# Designing a minibinder against an MmcQ-like protein

The site on this MmcQ-like protein from Gammaproteobacteria posed a problem of mixed chemistry. Aromatic and aliphatic side chains lay among lysines and other polar groups, spread over strands and loops. A binder had to cover such a surface while paying for the water it displaced.

Target sequence: MEQVHLEHYLHNLKAAQQDYPFGPDVLVYKVMGKMFALLTKNEAGCSVNLKAQPSDVEVLVDEFMAISPGYHMNKRHWITVKLKGDVPAGMIENLAGQSYALVVSKLTKKLQLELDELAYIGKE

Starting binder, 83 residues: SPMTREEIIEEQFEKAVSLEKTVRFHPSLLERLKSLLERLAAGEGDIEQLLDDIADTIIQIKYSGDYIPKLIREIRELQEMLQ

Predicted structure:
Amino acid sequence: MEQVHLEHYLHNLKAAQQDYPFGPDVLVYKVMGKMFALLTKNEAGCSVNLKAQPSDVEVLVDEFMAISPGYHMNKRHWITVKLKGDVPAGMIENLAGQSYALVVSKLTKKLQLELDELAYIGKE
Amino acid sequence: SPMTREEIIEEQFEKAVSLEKTVRFHPSLLERLKSLLERLAAGEGDIEQLLDDIADTIIQIKYSGDYIPKLIREIRELQEMLQ
């Protein structure tokens, strides 16, 4: 999967905000102040850290060579996905969407209501 | 293609600005972590939300801690290219 396609997908998620607090090689994506994706580029290539349920982490790491437990993250709740490898591009998008949904599902009721009230402006 | 002397100096300046920004950001993460830990110890607010915020703050501290020495190393490498 190409990095720009994943960036486009992540950018179009509702209320997603992108920042570079650790330089241009680490893109941090947040929804309502909570991280749901960290997209990194280095000499080894491009990878994305995504949140996942613990049971899914175990299965995904077992099934795919391009998926490992989260780098610098709580390894039971995060995966690292190499963008080039044995994971199809459509699956990477699905995993990114599931990370976003998981983070949103754990927001406070107040923040979920605020998110629901936001207009879908400037993102499409 | 090799960088010109002017390009090297400009790159070095941009990295120095990034370093200064990051060095200011890192203590704010530590202060945020301290505040979150104090609230947890006091039993204030939603415990699961506090634990999640603590975990997110620790992740950012780790990334910030890696970025500072990376910037210093890159500035030194650019300085060597000017020699």
């Amino acid at each position: 999967m190409e990095q720009v396609h994943l960036e486009h997908y992540l950018h179009n998620l509702k209320a997603a905000q992108q920042d570079y607090p650790f330089g241009p090689d680490v893109l941090v994506y947040k929804v309502m102040g909570k991280m749901f994706a960290l997209l990194t580029k280095n000499e080894a290539g491009c990878s994305v850290n995504l949140k996942a349920q613990p049971s899914d982490v175990e299965v995904l790491v077992d099934e795919f060579m391009a998926i490992s437990p989260g780098y610098h993250m709580n390894k039971r709740h995060w995966i690292t996905v190499k963008l080039k490898g044995d994971v199809p591009a459509g699956m990477i998008e699905n995993l990114a969407g599931q990370s976003y949904a998981l983070v949103v599902s754990k927001l406070t009721k107040k923040l979920q209501l605020e998110l629901d009230e936001l207009a879908y402006i400037g993102k499409e | 293609s090799p960088m010109t002397r002017e390009e090297i100096i400009e790159e070095q300046f941009e990295k120095a600005v990034s370093l200064e920004k990051t060095v200011r950001f890192h203590p704010s993460l530590l202060e945020r972590l301290k505040s979150l830990l104090e609230r947890l110890a006091a039993g204030e607010g939603d415990i699961e939300q506090l634990l999640d915020d603590i975990a997110d703050t620790i992740i950012q501290i780790k990334y910030s801690g890696d970025y500072i020495p990376k910037l210093i190393r890159e500035i030194r490498e650019l300085q060597e290219m000017l020699q």

All structures and binding effects described here were computed from modelled interfaces, and none was measured. Each variant was built from the best design so far, called the reference, and its changes were carried forward only if it improved on that design. The first reference was the starting binder, which could not be placed reliably on the target.

## 1. A55->D and Y63->F

Together, A55->D and Y63->F in binder helix 2 were predicted to strengthen binding greatly. A defined complex emerged, with binder D55 hydrogen-bonded to target N74 and binder F63 nestled among target F22, V26, L38, H72 and M73. Removing the tyrosine hydroxyl plausibly suited this largely nonpolar pocket, while aspartate offered an acceptor that alanine lacked. Their contributions could not be separated, and both entered the reference.

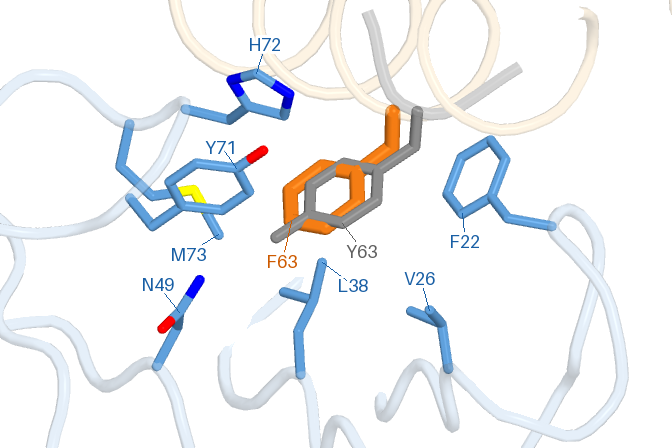
Y63->F amid target F22, V26, L38, H72 and M73, with the old side chain gray, the new one orange and target residues blue. Only one of the repeated predictions is pictured each time, with dashes for its possible hydrogen bonds; the text follows the consensus of the predictions, so the two can differ.

## 2. I59->L and F63->M

The helix 2 changes I59->L and F63->M were predicted to be strongly deleterious. In the reference, binder I59 lay against target M35, M73 and W78, beside the pocket holding binder F63. The variant had no reliable placement. Both replacements were hydrophobic, which suggested that shape mattered at one or both positions.

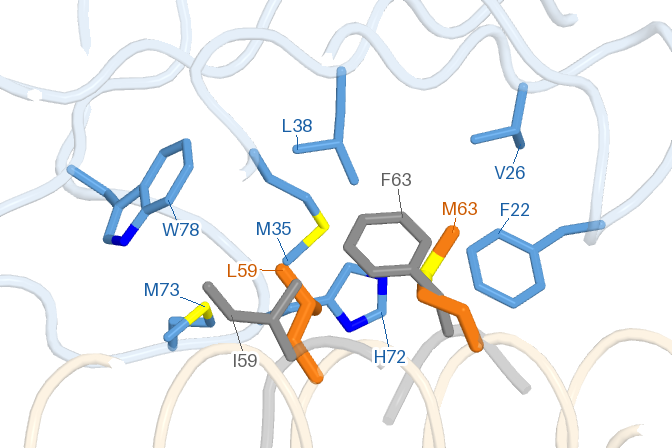
I59->L and F63->M with target F22, V26, M35, L38, H72, M73 and W78.

## 3. D56->F

On its own, D56->F in helix 2 was expected to reduce affinity sharply. Binder D56 had rested against target M35, but phenylalanine left the binding mode uncertain. Although aromatic rings often pair well with methionine, this one may have been too bulky for the space.

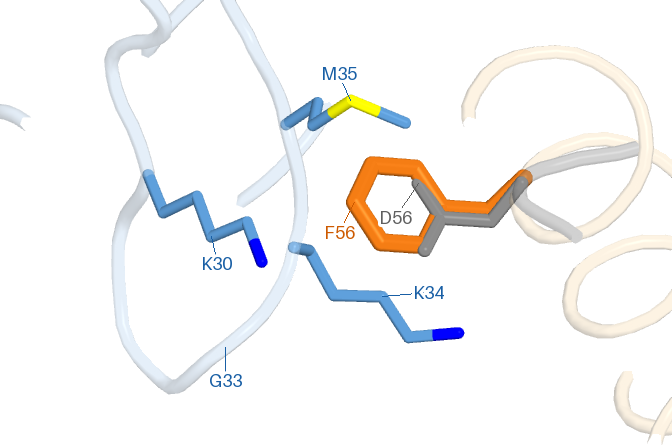
D56->F, overlaid on the reference pose, near target K30, G33, K34 and M35.

## 4. D52->K and Q60->A

Combining D52->K with Q60->A in helix 2 was predicted to impair binding severely. Binder D52 had formed a salt bridge with target K51, and binder Q60 had touched target F22 and M35. No dependable complex remained. Setting lysine opposite lysine was a likely source of repulsion, though the charge reversal was not tested alone.

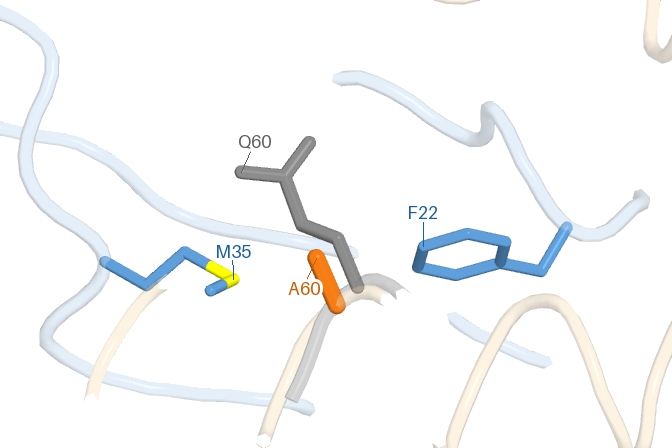
Q60->A, overlaid on the reference pose, beside target F22 and M35.

## 5. D66->V

The single change D66->V, farther along helix 2, was predicted to weaken binding greatly. Binder D66 had hydrogen-bonded to target Y71 and H72. A valine side chain cannot form such bonds, and their loss probably explained why the binder no longer found a well-defined position.

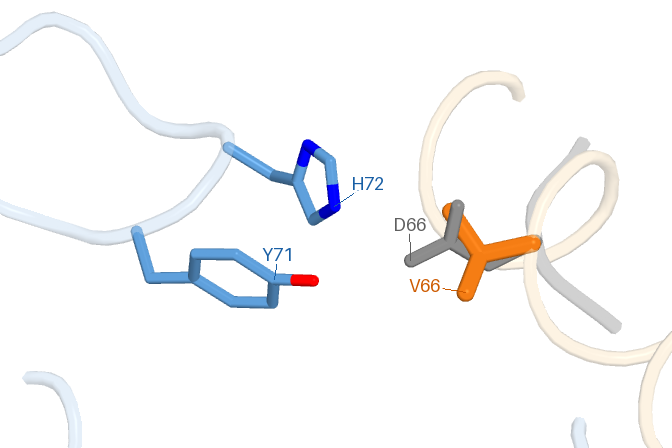
D66->V beside target Y71 and H72.

## 6. Q60->D and Y67->N

A large reduction in affinity was expected from Q60->D with Y67->N, both in helix 2. The ring of binder Y67 had covered target F22 and G23, while binder Q60 met target F22 and M35. The variant could not be positioned with confidence. Shorter polar side chains presumably covered this nonpolar surface poorly, but either change could have been responsible.

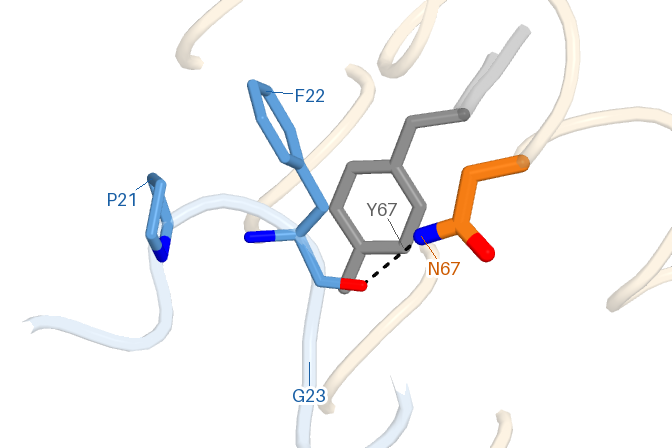
Y67->N next to target P21, F22 and G23.

## 7. F25->M and K62->N

F25->M in helix 1 and K62->N in helix 2 were jointly predicted to improve binding. Binder K62 had leaned against target H72; asparagine kept that contact and added a hydrogen bond to the H72 backbone. Binder M25 only grazed target P21, whereas F25 had lacked a steady partner, and binder Q60 lost contact with target M35. The new hydrogen bond was a plausible but unproven source of the gain. Both changes were carried forward.

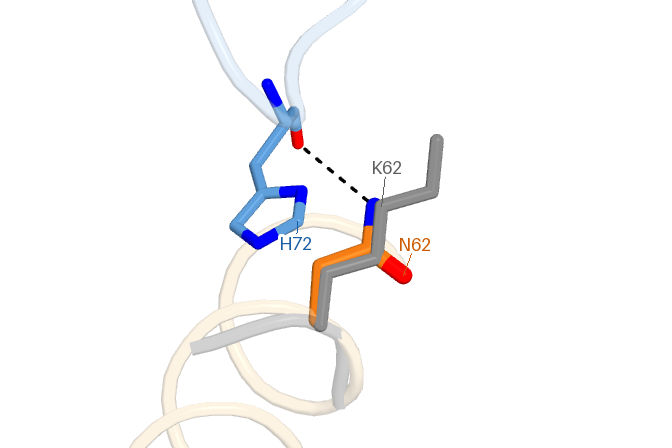
K62->N beside target H72.

## 8. F63->N

F63->N was predicted to be highly deleterious. Of the pocket that had surrounded binder F63, asparagine reached only target F22, and binder D66 lost its hydrogen bond to target Y71. A new salt bridge between binder D56 and target K34 did not compensate. The pocket appeared to need a large nonpolar occupant, which may also have steadied nearby polar contacts.

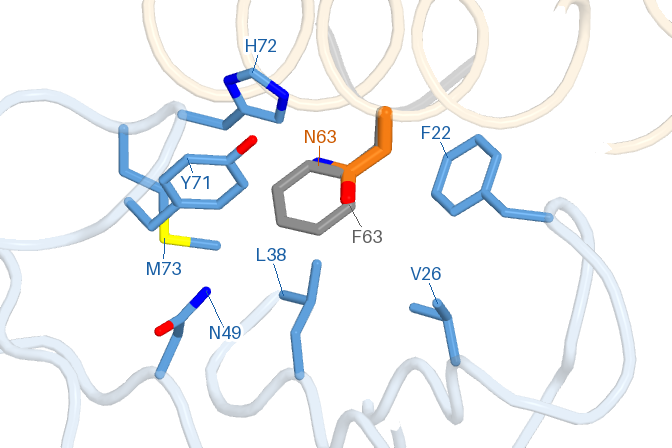
F63->N among target F22, V26, L38, Y71, H72 and M73.

## 9. N62->Y and D66->V

The variant carrying N62->Y and D66->V was predicted to weaken binding. Binder Y62 still touched and hydrogen-bonded to target H72, but the backbone bond made by N62 was gone. Binder V66 lost the aspartate's bonds to target Y71 and H72, and binder F63 also parted from H72. As in variant 5, poorer polar pairing with this target loop was a reasonable explanation.

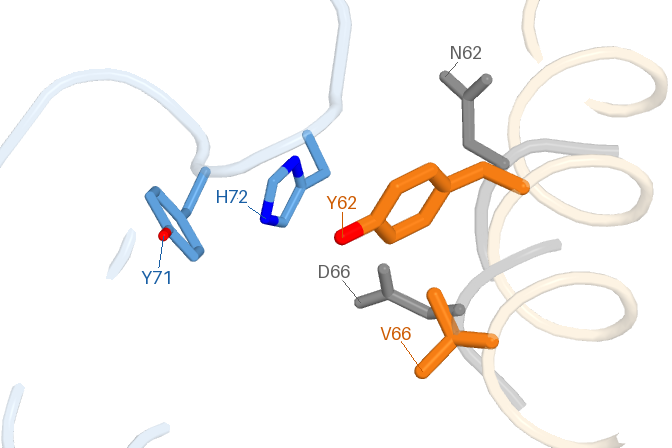
N62->Y and D66->V with target Y71 and H72.

## 10. Q49->A and F63->R

Introducing Q49->A and F63->R into helix 2 was expected to reduce affinity. Binder position 49 exchanged a hydrogen bond to the target K106 backbone for contact with target T108. Binder R63 still met target F22, L38 and M73 but lost V26 and H72, while binder N62 and D66 lost their bonds to target H72 and Y71, respectively. Arginine's aliphatic stem may have partly replaced the ring, with its charge suiting the pocket poorly, although neither change was isolated.

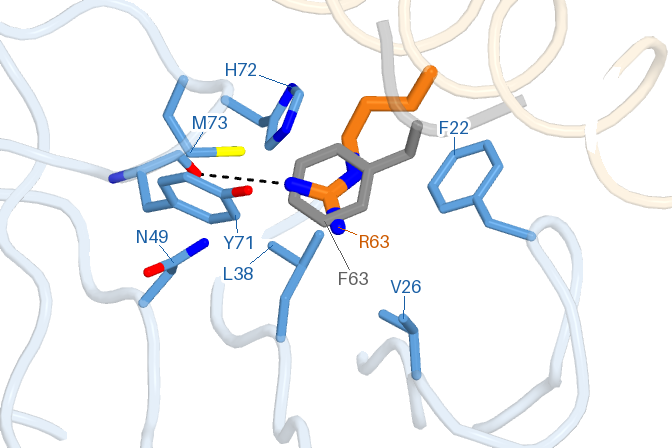
F63->R among target F22, V26, L38, Y71, H72 and M73.

## 11. D56->Q

D56->Q was predicted to be beneficial. Where binder D56 had simply touched target M35, glutamine lay against target K34 and M35 and hydrogen-bonded to the M35 backbone. Its extra methylene and its amide, both donor and acceptor, probably supplied the reach and chemistry for that bond, which phenylalanine could not have made. Binder Q49 meanwhile shifted from target K106 to T108, and binder Q60 from target F22 to M35. This variant became the reference.

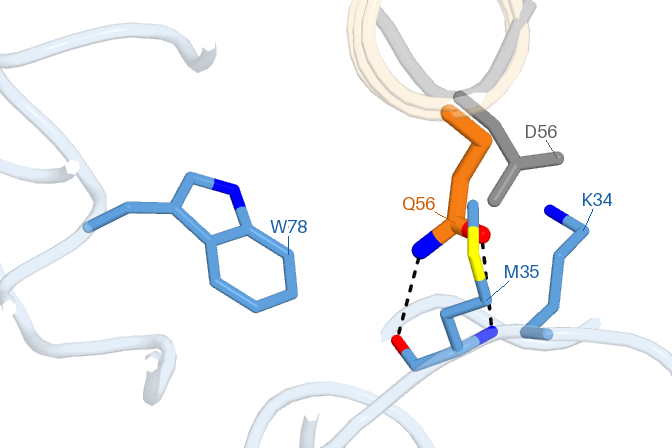
D56->Q with target K34, M35 and W78.

## 12. I59->V

Shortening a side chain through I59->V was predicted to impair binding. Binder V59 retained contact with target M35 and M73 but no longer reached W78. Binder Q49 and Q60 regained earlier contacts without offsetting the loss, so isoleucine's additional carbon appeared to fill useful space.

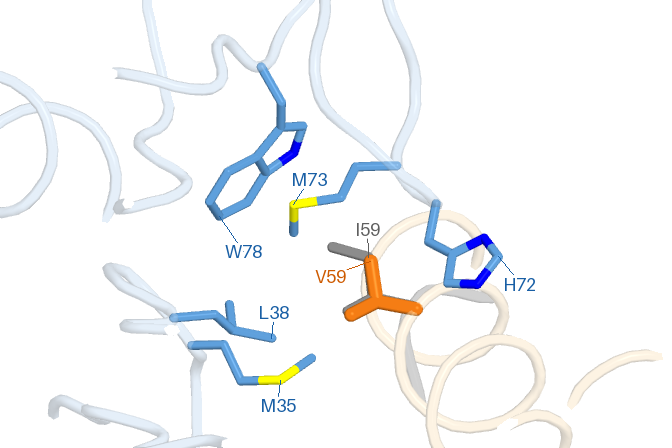
I59->V near target M35, L38, H72, M73 and W78.

## 13. E48->Q and I59->L

The helix 2 pair E48->Q and I59->L was predicted to weaken binding markedly. Binder position 48 lost a faint contact with target K106, and binder L59 kept target M35 and W78 but lost M73. The whole binder shifted, bringing its K21 and T22 against target Y20 to F22 and breaking the links from binder D52 and D55 to target K51 and N74. Leucine's different branching may have disturbed the fit, consistent with variant 2, but it was never tested alone.

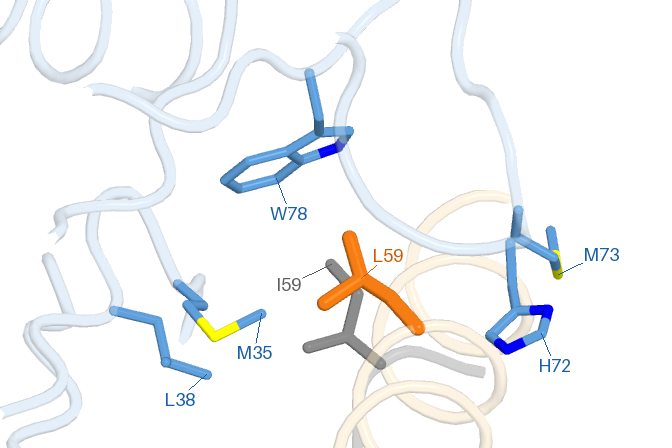
I59->L near target M35, L38, H72, M73 and W78.

## 14. Q49->H

Q49->H was predicted to be neutral. Binder Q49 had rested against target T108, whereas histidine hydrogen-bonded to the target K106 backbone. The exchange seemed roughly even, and the reference kept glutamine.

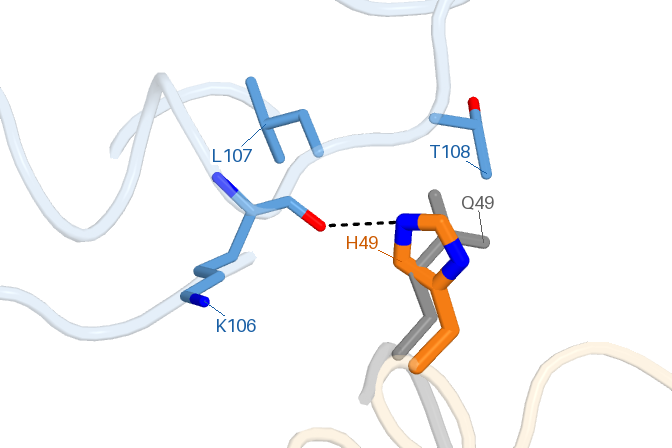
Q49->H alongside target K106, L107 and T108.

## 15. E31->A and Q60->A

Affinity was expected to stay about the same with E31->A in helix 1 and Q60->A in helix 2. Binder position 31 had no persistent target contact in either form, and binder A60 touched target F22 in place of M35. The glutamine thus appeared dispensable, pointing toward D52->K as the main liability in variant 4, although the reference had since changed.

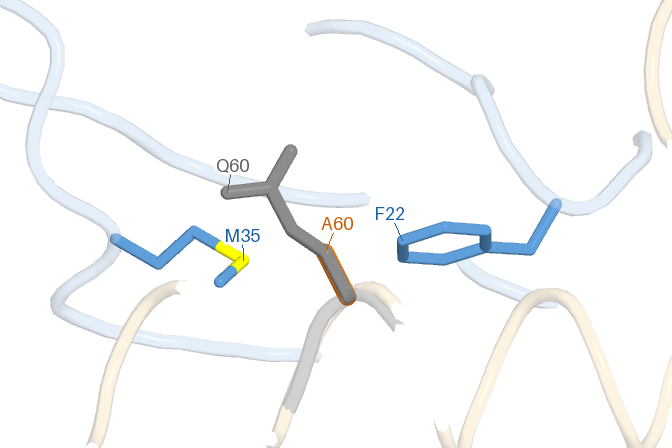
Q60->A beside target F22 and M35.

## 16. S35->D and Q49->H

Pairing S35->D in helix 1 with Q49->H was predicted to leave binding essentially unchanged. Neither residue at binder position 35 engaged the target steadily. Binder H49 kept the contact with target T108 and added a bond to the target K106 backbone. That extra bond brought no evident benefit, perhaps because it merely replaced one to water.

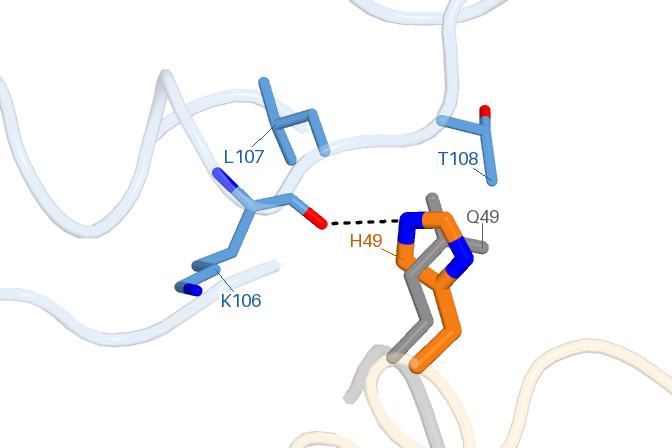
Q49->H with target K106, L107 and T108.

## 17. P69->K

The predicted effect of P69->K in helix 2 was neutral. Neither side chain made lasting contact with the target, though binder Q60 regained contact with target F22. Replacing proline can stabilize a helix, but no such advantage was apparent in the modelled binding.

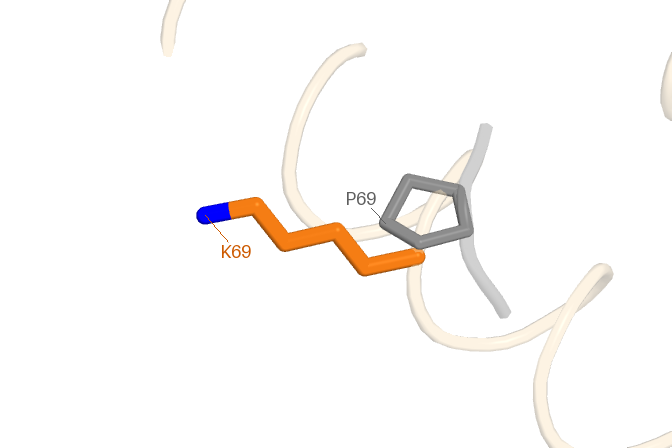
P69->K, with no target residue close enough to be drawn.

## 18. E10->R

The charge reversal E10->R in helix 1 was expected to have little effect on affinity. Binder position 10 had no steady target partner before or after, which probably explained its tolerance of either charge.

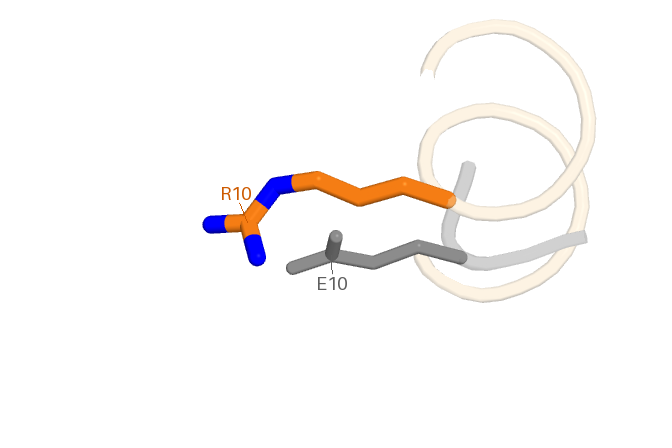
E10->R, with no target residue near enough to be shown.

## 19. E10->R and Q60->A

Taken together, E10->R and Q60->A were predicted to be neutral. Binder R10 stayed out of the interface, while binder A60 only brushed target F22 and M35, replacing glutamine's fuller contact with M35. Position 60 again seemed to contribute little.

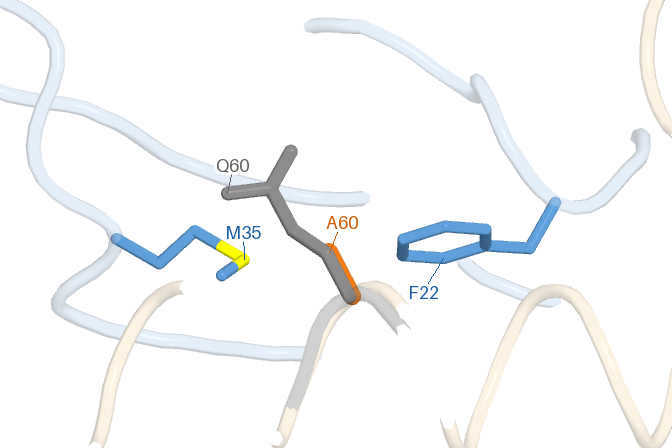
Q60->A near target F22 and M35.

## What the target wants from a binder

The best design was variant 11, which carried F25->M, A55->D, D56->Q, K62->N and Y63->F. Its interface was modelled with confidence, and it was predicted to bind far better than the starting binder.

Final sequence: SPMTREEIIEEQFEKAVSLEKTVRMHPSLLERLKSLLERLAAGEGDIEQLLDDIDQTIIQINFSGDYIPKLIREIRELQEMLQ

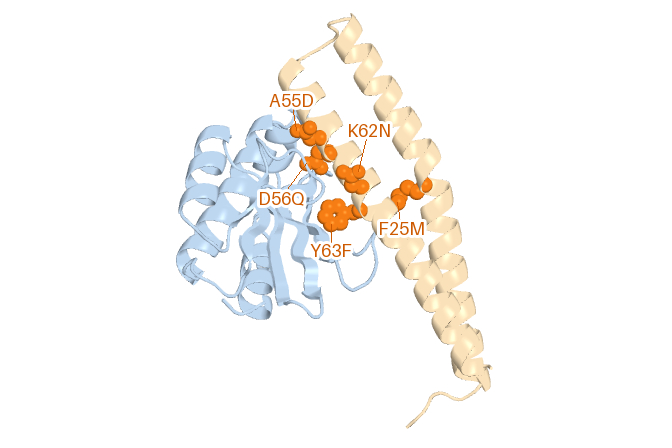
The whole final complex, with the target pale blue, the binder pale orange and side chains that differ from the start as orange spheres.

The predictions favored an interface carried by binder helix 2, with a closely fitted hydrophobic center. Phenylalanine at position 63 filled the pocket of target F22, V26, L38, H72 and M73, and isoleucine at 59 spanned target M35, M73 and W78. Binder Y67 extended the cover over target F22 and G23.

Around this center, the predictions favored polar side chains matched to specific partners. The clearest cases were binder Q56, bonding to the target M35 backbone, and binder D66, bonding to target Y71 and H72. Paired changes also supported binder N62 at the target H72 backbone, binder D55 at target N74, and binder D52 facing target K34 and K51. Salt bridges from binder D53 to target K34 and from binder K70 to target D25 were present but untested.

The predictions argued against a polar or charged residue at binder position 63, valine at 59 or 66, and phenylalanine at 56. With less certainty, they also disfavored leucine at 59, lysine at 52 and asparagine at 67. Histidine at 49, alanine at 60 and the changes tried at 10, 31, 35 and 69 were tolerated but offered no predicted gain.